A nanobody against a DUF982 domain protein from Labrys

The surface covered by this nanobody was a largely helical face of its target, a DUF982 domain-containing protein from Labrys. It offered a hydrophobic patch of leucine and methionine, with acidic side chains and an exposed arginine nearby. All structures and effects on binding described here were computed predictions, and none was measured.

The target sequence: MSTIPFHHPVSFRLGKGRVVVVRSVQEALDFLDNRWPEVGDDLYIAARSACLEALMDPGKAKAARYAFIDALGEAGLEPAFEFGFMAAMANSSRHRMSS

The starting nanobody, 117 residues long: QVQLQESGGGLVQAGGSLRLSCAASGSTSSITLYGWYRQAPGKQRELVAVIRGGRTYYADSVKGRFTISRDNAKNTVYLQMDSLRPEDTAVYYCNAIPLRGRTKEYWGQGTQVTVSS

Folding the sequences together gives this model.
Amino acid sequence: MSTIPFHHPVSFRLGKGRVVVVRSVQEALDFLDNRWPEVGDDLYIAARSACLEALMDPGKAKAARYAFIDALGEAGLEPAFEFGFMAAMANSSRHRMSS
Amino acid sequence: QVQLQESGGGLVQAGGSLRLSCAASGSTSSITLYGWYRQAPGKQRELVAVIRGGRTYYADSVKGRFTISRDNAKNTVYLQMDSLRPEDTAVYYCNAIPLRGRTKEYWGQGTQVTVSS
Repeated sequence: MSTIPFHHPVSFRLGKGRVVVVRSVQEALDFLDNRWPEVGDDLYIAARSACLEALMDPGKAKAARYAFIDALGEAGLEPAFEFGFMAAMANSSRHRMSS
Repeated sequence: QVQLQESGGGLVQAGGSLRLSCAASGSTSSITLYGWYRQAPGKQRELVAVIRGGRTYYADSVKGRFTISRDNAKNTVYLQMDSLRPEDTAVYYCNAIPLRGRTKEYWGQGTQVTVSS
């Protein structure tokens, strides 16, 4: 019936614009469907599939979030995180995200 | 490798019904997830319904009025649209995604549905 939230929002920079914040499976799917750069590769398709699956099975929202983050990395739309996350990323190496 | 062809669109009066078909051809054995989208002029593309196996999802705007179904023998996905409203007017697109996300997704060319009041 309602929005399927991510356990933690996904934030990223889009072009020269402000940070975009995506808070749900529905918002991620809307971004994938309507605002994605024209380079749609394997991780983009995996993210669309994972988000659609999560619509049918909300227990998969976490997997959809990670698939969305991976697709952002593939498209060069790297996540921008709150202060605590930035520190954690520096501590865990230079990987953008793990799947 | 996979081609999707929509049909069944047209002009219908409010309260009427239409059934859209999406015929899939080519290397369809890996396709497990089908969806219907729609786009009205000047609006963003909107997910309408999705089906995988026995599970379905419907947008709130169409729940109770539209039904997605699949006929595996014909490699065809249907969208039964009942109690149509003028706001359902849009181009309707079929979308198909293979089981693994490392293959190309597929889109049909679209079929116009126009609901007059």

Residues are numbered sequentially along each chain, without an antibody numbering scheme. At the start, the binder's CDR2 lay over target Glu53, Leu55, Met56 and Asp57, and Leu33 of its CDR1 touched target Leu52 and Met56. CDR3 covered the target from Asp42 to Ser49, including Arg48, while the framework reached target Asp33, Asn34, Arg48 and Leu52. Every mutation was made in the binder, and each mutant was compared with the baseline, the best design up to that point.

1. The mutation p.Val50Pro, in CDR2, ranked better than the starting design. Valine had rested against target Met56, and proline touched both Met56 and Leu52. Elsewhere, binder Leu33 picked up target Ser49, while binder Arg55 lost its salt bridge to target Glu53 and was no longer close to the like-charged target Lys60. The compact, nonpolar ring may have suited the hydrophobic patch, although these other shifts could also have contributed. Pro50 entered the baseline.

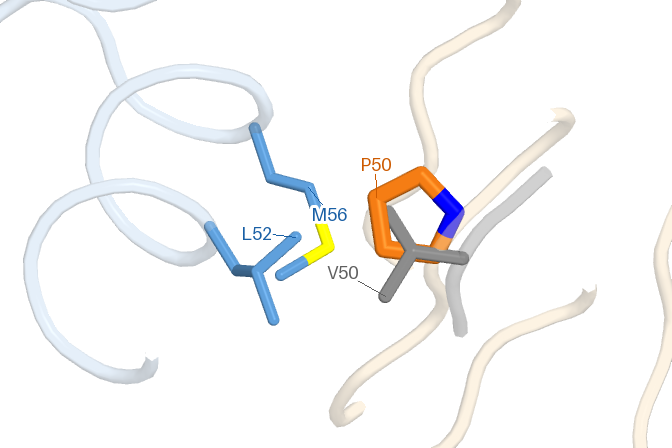
The site of p.Val50Pro beside target Leu52 and Met56, with the old side chain in gray, the new one in orange and target residues in blue. The close-ups each come from a single predicted structure, whose polar contacts are dashed; a bond that most other predictions lack is treated as absent in the text.

2. With p.Tyr57Glu, also in CDR2, the mutant scored below the baseline. The tyrosine had lain against target Leu55 and formed a hydrogen bond with target Gln26. Glutamate reached Leu55 and Met56 but lacked that bond. Placing a carboxylate against nonpolar side chains carries a cost in lost hydration, which plausibly counted against it. Tyr57 stayed.

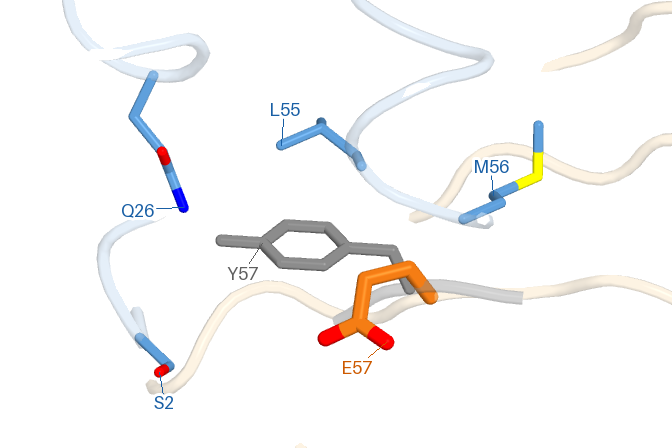
The mutation p.Tyr57Glu, shown with target Ser2, Gln26, Leu55 and Met56.

3. The pair p.Ile51Pro in CDR2 and p.Lys104Arg in CDR3 ranked far worse. Binder Ile51 had only grazed target Met56, as binder Lys104 had grazed target Ile45, and the mutant could not be placed on the target with any confidence. Such marginal contacts did not explain so large a drop. A second proline directly after Pro50 may have distorted the strand leading into the loop, but the two mutations were not separated. Both were dropped.

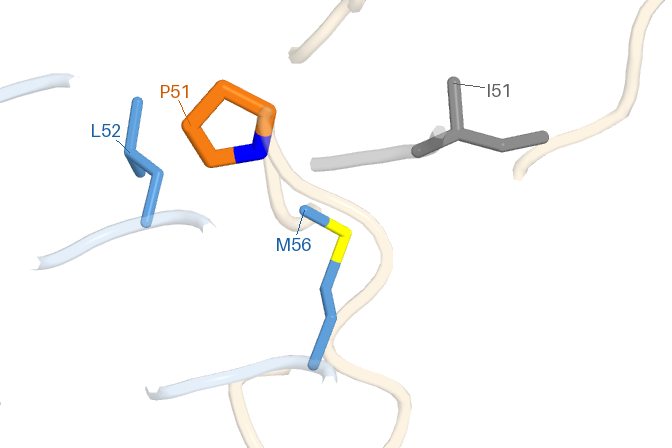
The site of p.Ile51Pro near target Leu52 and Met56, with the mutant superimposed on the earlier design's pose.

4. Combining p.Tyr57Trp with p.Glu105Pro was predicted to be deleterious. Tryptophan kept the contact with target Leu55 but not the hydrogen bond to target Gln26. In CDR3, Glu105 had formed a salt bridge with target Arg48, whereas proline merely leaned on Arg48 and Tyr44. Each mutation thus removed a polar interaction, and either could have been responsible. The baseline was unchanged.

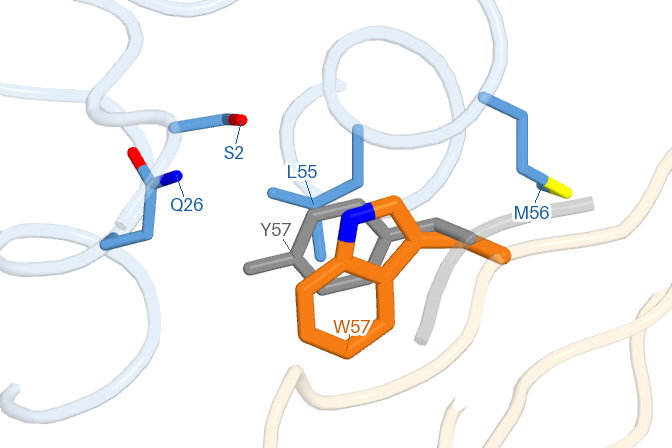
The mutation p.Tyr57Trp among target Ser2, Gln26, Leu55 and Met56.

5. The mutant carrying the reversion p.Pro50Val along with p.Lys104Trp scored below the baseline. Valine here touched target Leu52 and Met56 just as proline had, and tryptophan, like the lysine before it, hardly reached target Ile45. The contacts therefore gave no explanation. The result agreed with the earlier preference for proline, hinting that backbone shape mattered more than an extra neighbor, though the tryptophan could have played a part. Neither mutation was kept.

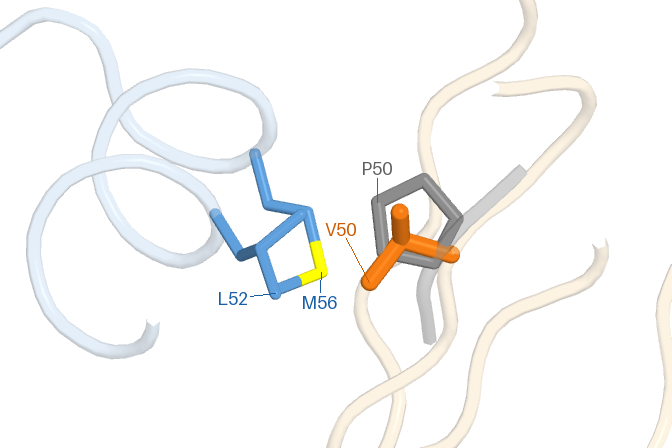
The reversion p.Pro50Val next to target Leu52 and Met56.

6. The same reversion, p.Pro50Val, joined by p.Arg52Asp in CDR2, was expected to reduce affinity. Binder Arg52 had made a salt bridge with target Glu53 and rested on target Met56, at the price of sitting near target Lys60. Aspartate still touched Met56 but set its negative charge beside Glu53, exchanging attraction for repulsion. That was a likely penalty, although it could not be separated from the loss of Pro50. The baseline stood.

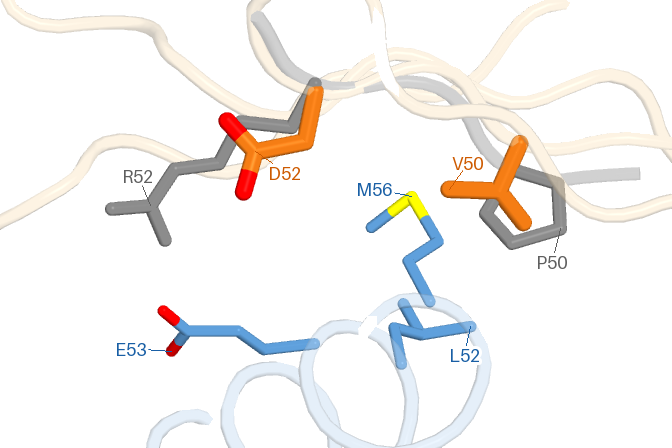
The mutations p.Arg52Asp and p.Pro50Val, with target Leu52, Glu53 and Met56.

7. Two charge-preserving mutations, p.Arg52Lys and p.Glu105Asp, together scored above the baseline. Lysine kept the salt bridge to target Glu53, lay along Glu53 and Met56, and was no longer close to target Lys60. Aspartate kept the bridge to target Arg48 and added contact with target Ile45. Binder Pro98 also settled against Ile45, while binder Leu33 left target Ser49. The smaller side chains may have made the same ion pairs with a better fit, but neither could be credited alone. Both joined Pro50 in the baseline.

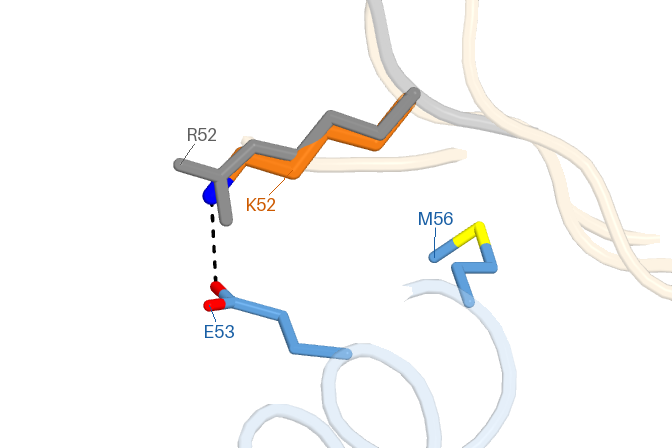
The mutation p.Arg52Lys facing target Glu53 and Met56.

8. The mutation p.Tyr57Ile was predicted to be neutral. In this baseline the tyrosine's only steady partner was target Leu55. Isoleucine touched target Met1, Leu55 and Met56, while binder Lys52 lost its own contact with Met56. A branched aliphatic side chain could apparently stand in for the ring, but its wider reach brought no net gain, and tyrosine remained.

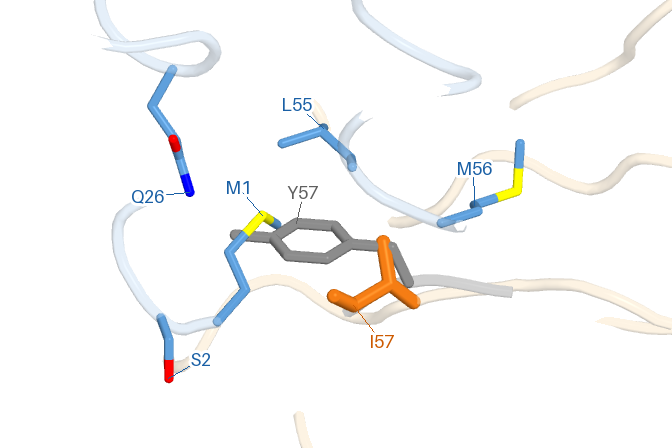
The mutation p.Tyr57Ile, surrounded by target Met1, Ser2, Gln26, Leu55 and Met56.

9. The mutant with p.Tyr57Leu ranked far worse than the baseline. Leucine retained the tyrosine's contact with target Leu55 and added target Met1, but unlike isoleucine it missed Met56. Binder Pro50 also came away from target Leu52. These modest differences hardly accounted for the size of the drop. Since leucine and isoleucine are isomers, the contrast suggested that shape mattered here beyond hydrophobicity. Leucine was not adopted.

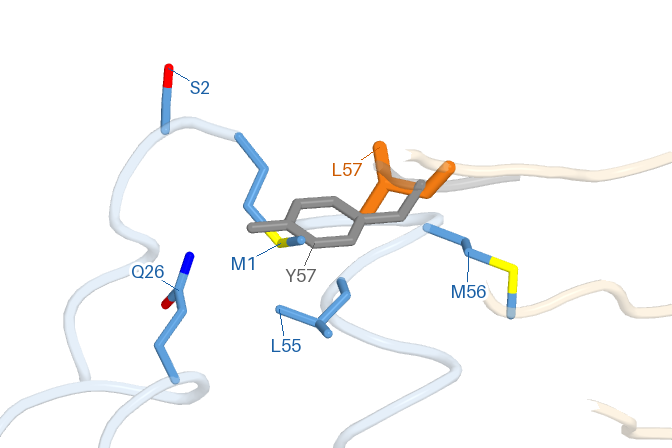
The mutation p.Tyr57Leu in the vicinity of target Met1, Ser2, Gln26, Leu55 and Met56.

10. In CDR3, p.Pro98Gln was expected to enhance affinity. Proline had sat against target Ile45, and glutamine made no lasting contact with the target at all. The gains appeared elsewhere: the neighboring binder Leu99 came to rest on target Ala46 and Ser49, and binder Leu33 regained Ser49. Removing the proline's backbone constraint probably let the loop lay its leucine on these small helix residues. Gln98 was carried into the baseline.

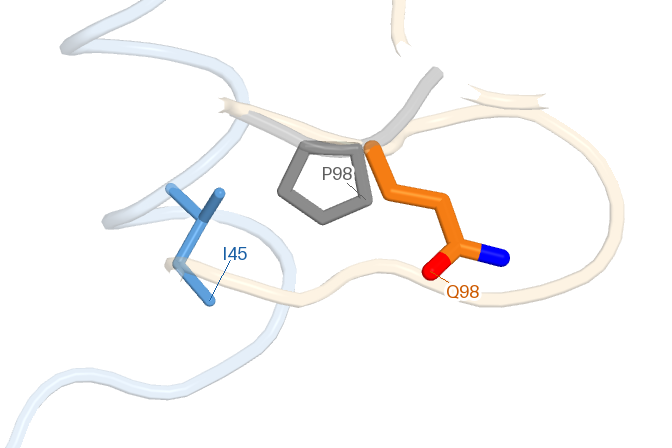
The mutation p.Pro98Gln, shown with target Ile45.

11. Together, p.Leu33Thr in CDR1 and p.Arg55Tyr in CDR2 scored below the baseline. Leucine had fitted against target Ser49 and Leu52, which the shorter threonine only brushed. Tyrosine preserved the arginine's contact with target Met56 but gave up the salt bridge to target Asp57, and binder Leu99 slipped off target Ala46. Nonpolar packing and a charge pair were lost at once, so the cost could not be assigned to either. Leu33 and Arg55 were retained.

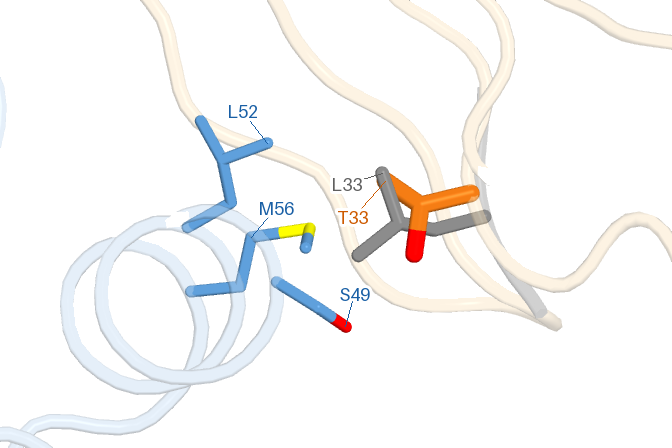
The mutation p.Leu33Thr near target Ser49, Leu52 and Met56.

12. The double mutation p.Pro50Phe and p.Tyr57His was predicted to be strongly deleterious. Phenylalanine added target Leu55 to the proline's partners, Leu52 and Met56. Histidine kept target Leu55 but exchanged Met56 for Met1. Around them, binder Leu33 lost target Ser49, binder Lys52 stopped packing against target Glu53, and binder Leu99 lost target Ala46. Such scattered losses would fit a bulky ring propping the interface apart, though the more polar histidine may have shared the blame. Both mutations were discarded.

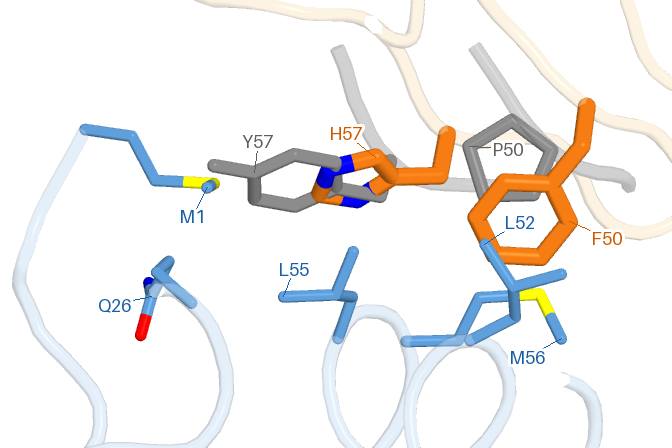
The mutations p.Tyr57His and p.Pro50Phe, with target Met1, Gln26, Leu52, Leu55 and Met56.

13. With p.Thr56Asn, in CDR2, the ranking was essentially unchanged. Both threonine and asparagine made only glancing contact with target Met56. Exchanging small polar residues at the margin of the interface seemed to matter little, and the baseline kept Thr56.

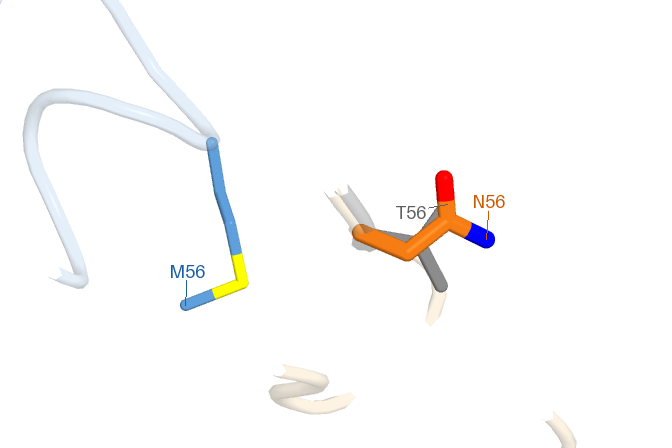
The mutation p.Thr56Asn beside target Met56.

14. The CDR3 mutation p.Leu99Phe ranked worse. Leucine had covered target Ala46 and Ser49, but phenylalanine found no stable partner. New contacts did appear, from binder Lys63 to target Met1, binder Thr103 to target Ala46, and binder Arg102 to target Asp42 as a salt bridge. Against these, binder Tyr37 lost its hydrogen bond to target Asp33, binder Leu33 lost target Ser49, and binder Tyr57 lost target Met56. The rigid ring probably fitted this spot poorly and shifted the pose. Leu99 stayed.

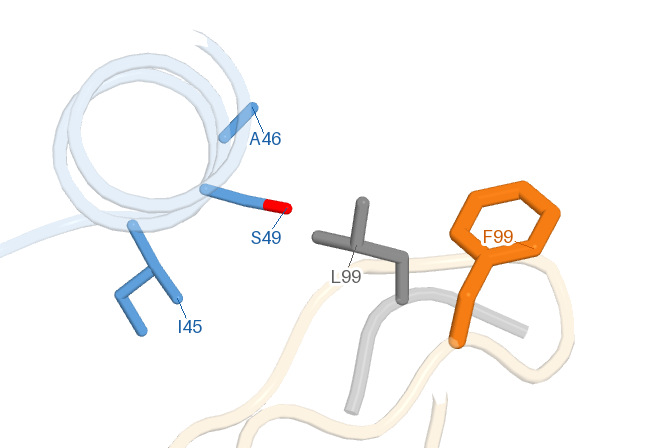
The mutation p.Leu99Phe, shown with target Ile45, Ala46 and Ser49.

15. Tested on the baseline containing Gln98, p.Tyr57Ile again scored about level. Tyrosine now touched target Leu55 and Met56, and isoleucine kept both while adding target Met1. That contact with the target's N-terminal residue evidently offered little, and the baseline kept its tyrosine.

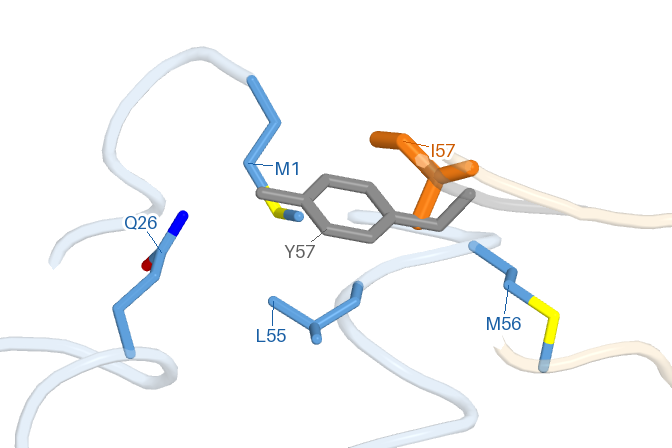
The mutation p.Tyr57Ile, with target Met1, Gln26, Leu55 and Met56.

16. The mutation p.Asp105Asn, in CDR3, was expected to reduce affinity. Asparagine preserved the contact with target Ile45, but the salt bridge to target Arg48 became a hydrogen bond. Because the two side chains are nearly the same in size and shape, this comparison pointed fairly directly to the value of the negative charge. Asp105 was retained.

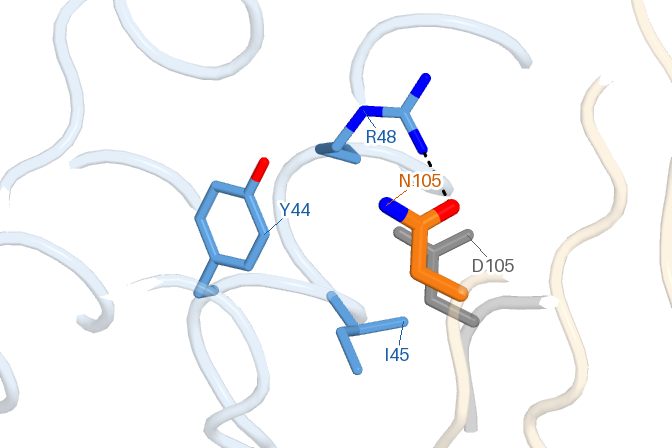
The mutation p.Asp105Asn near target Tyr44, Ile45 and Arg48.

The best design overall was the tenth mutant, carrying p.Val50Pro, p.Arg52Lys, p.Pro98Gln and p.Glu105Asp. It ranked far better than the starting nanobody, and its interface was predicted with confidence.

Its sequence: QVQLQESGGGLVQAGGSLRLSCAASGSTSSITLYGWYRQAPGKQRELVAPIKGGRTYYADSVKGRFTISRDNAKNTVYLQMDSLRPEDTAVYYCNAIQLRGRTKDYWGQGTQVTVSS

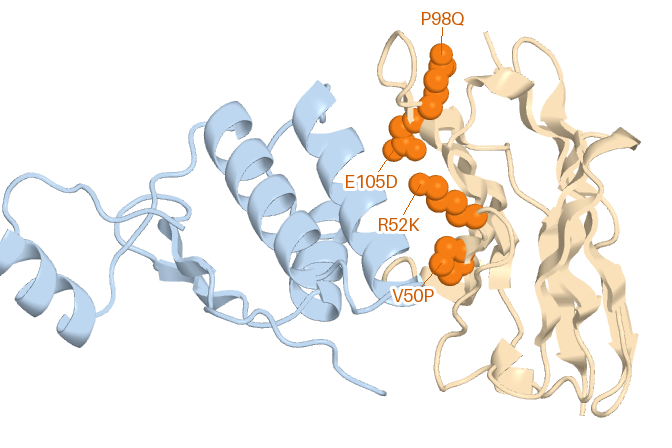
The final complex, with the target in pale blue, the binder in pale orange and the side chains that differ from the start as orange spheres.

On this target, the predictions favored well-shaped nonpolar packing flanked by complementary charges. The patch of target Leu52, Leu55 and Met56 was best served by binder Leu33, a compact proline at 50, and tyrosine or isoleucine at 57. At its edge, the preferred designs had positive side chains at binder positions 52 and 55, facing target Glu53 and Asp57. Target Arg48 called for a carboxylate at binder position 105, and target Ala46 and Ser49 suited leucine at 99, with glutamine preferred to proline just before it. Binder Tyr37, Arg45 and Asn95 supplied hydrogen bonds to target Asp33, Asn34 and Arg48, and binder Leu47 and Ile97 added packing, but these positions were never varied.

The predictions argued against glutamate or leucine at binder position 57, phenylalanine at 99 and loss of the charge at 105. Less certainly, because each came with a second mutation, they disfavored a bulky ring at 50, proline at 51, an acid at 52, a shorter side chain at 33 and loss of the charge at 55. Extra contacts alone did not raise the ranking, and the favored designs kept the hydrophobic patch covered with the surrounding charge pairs intact.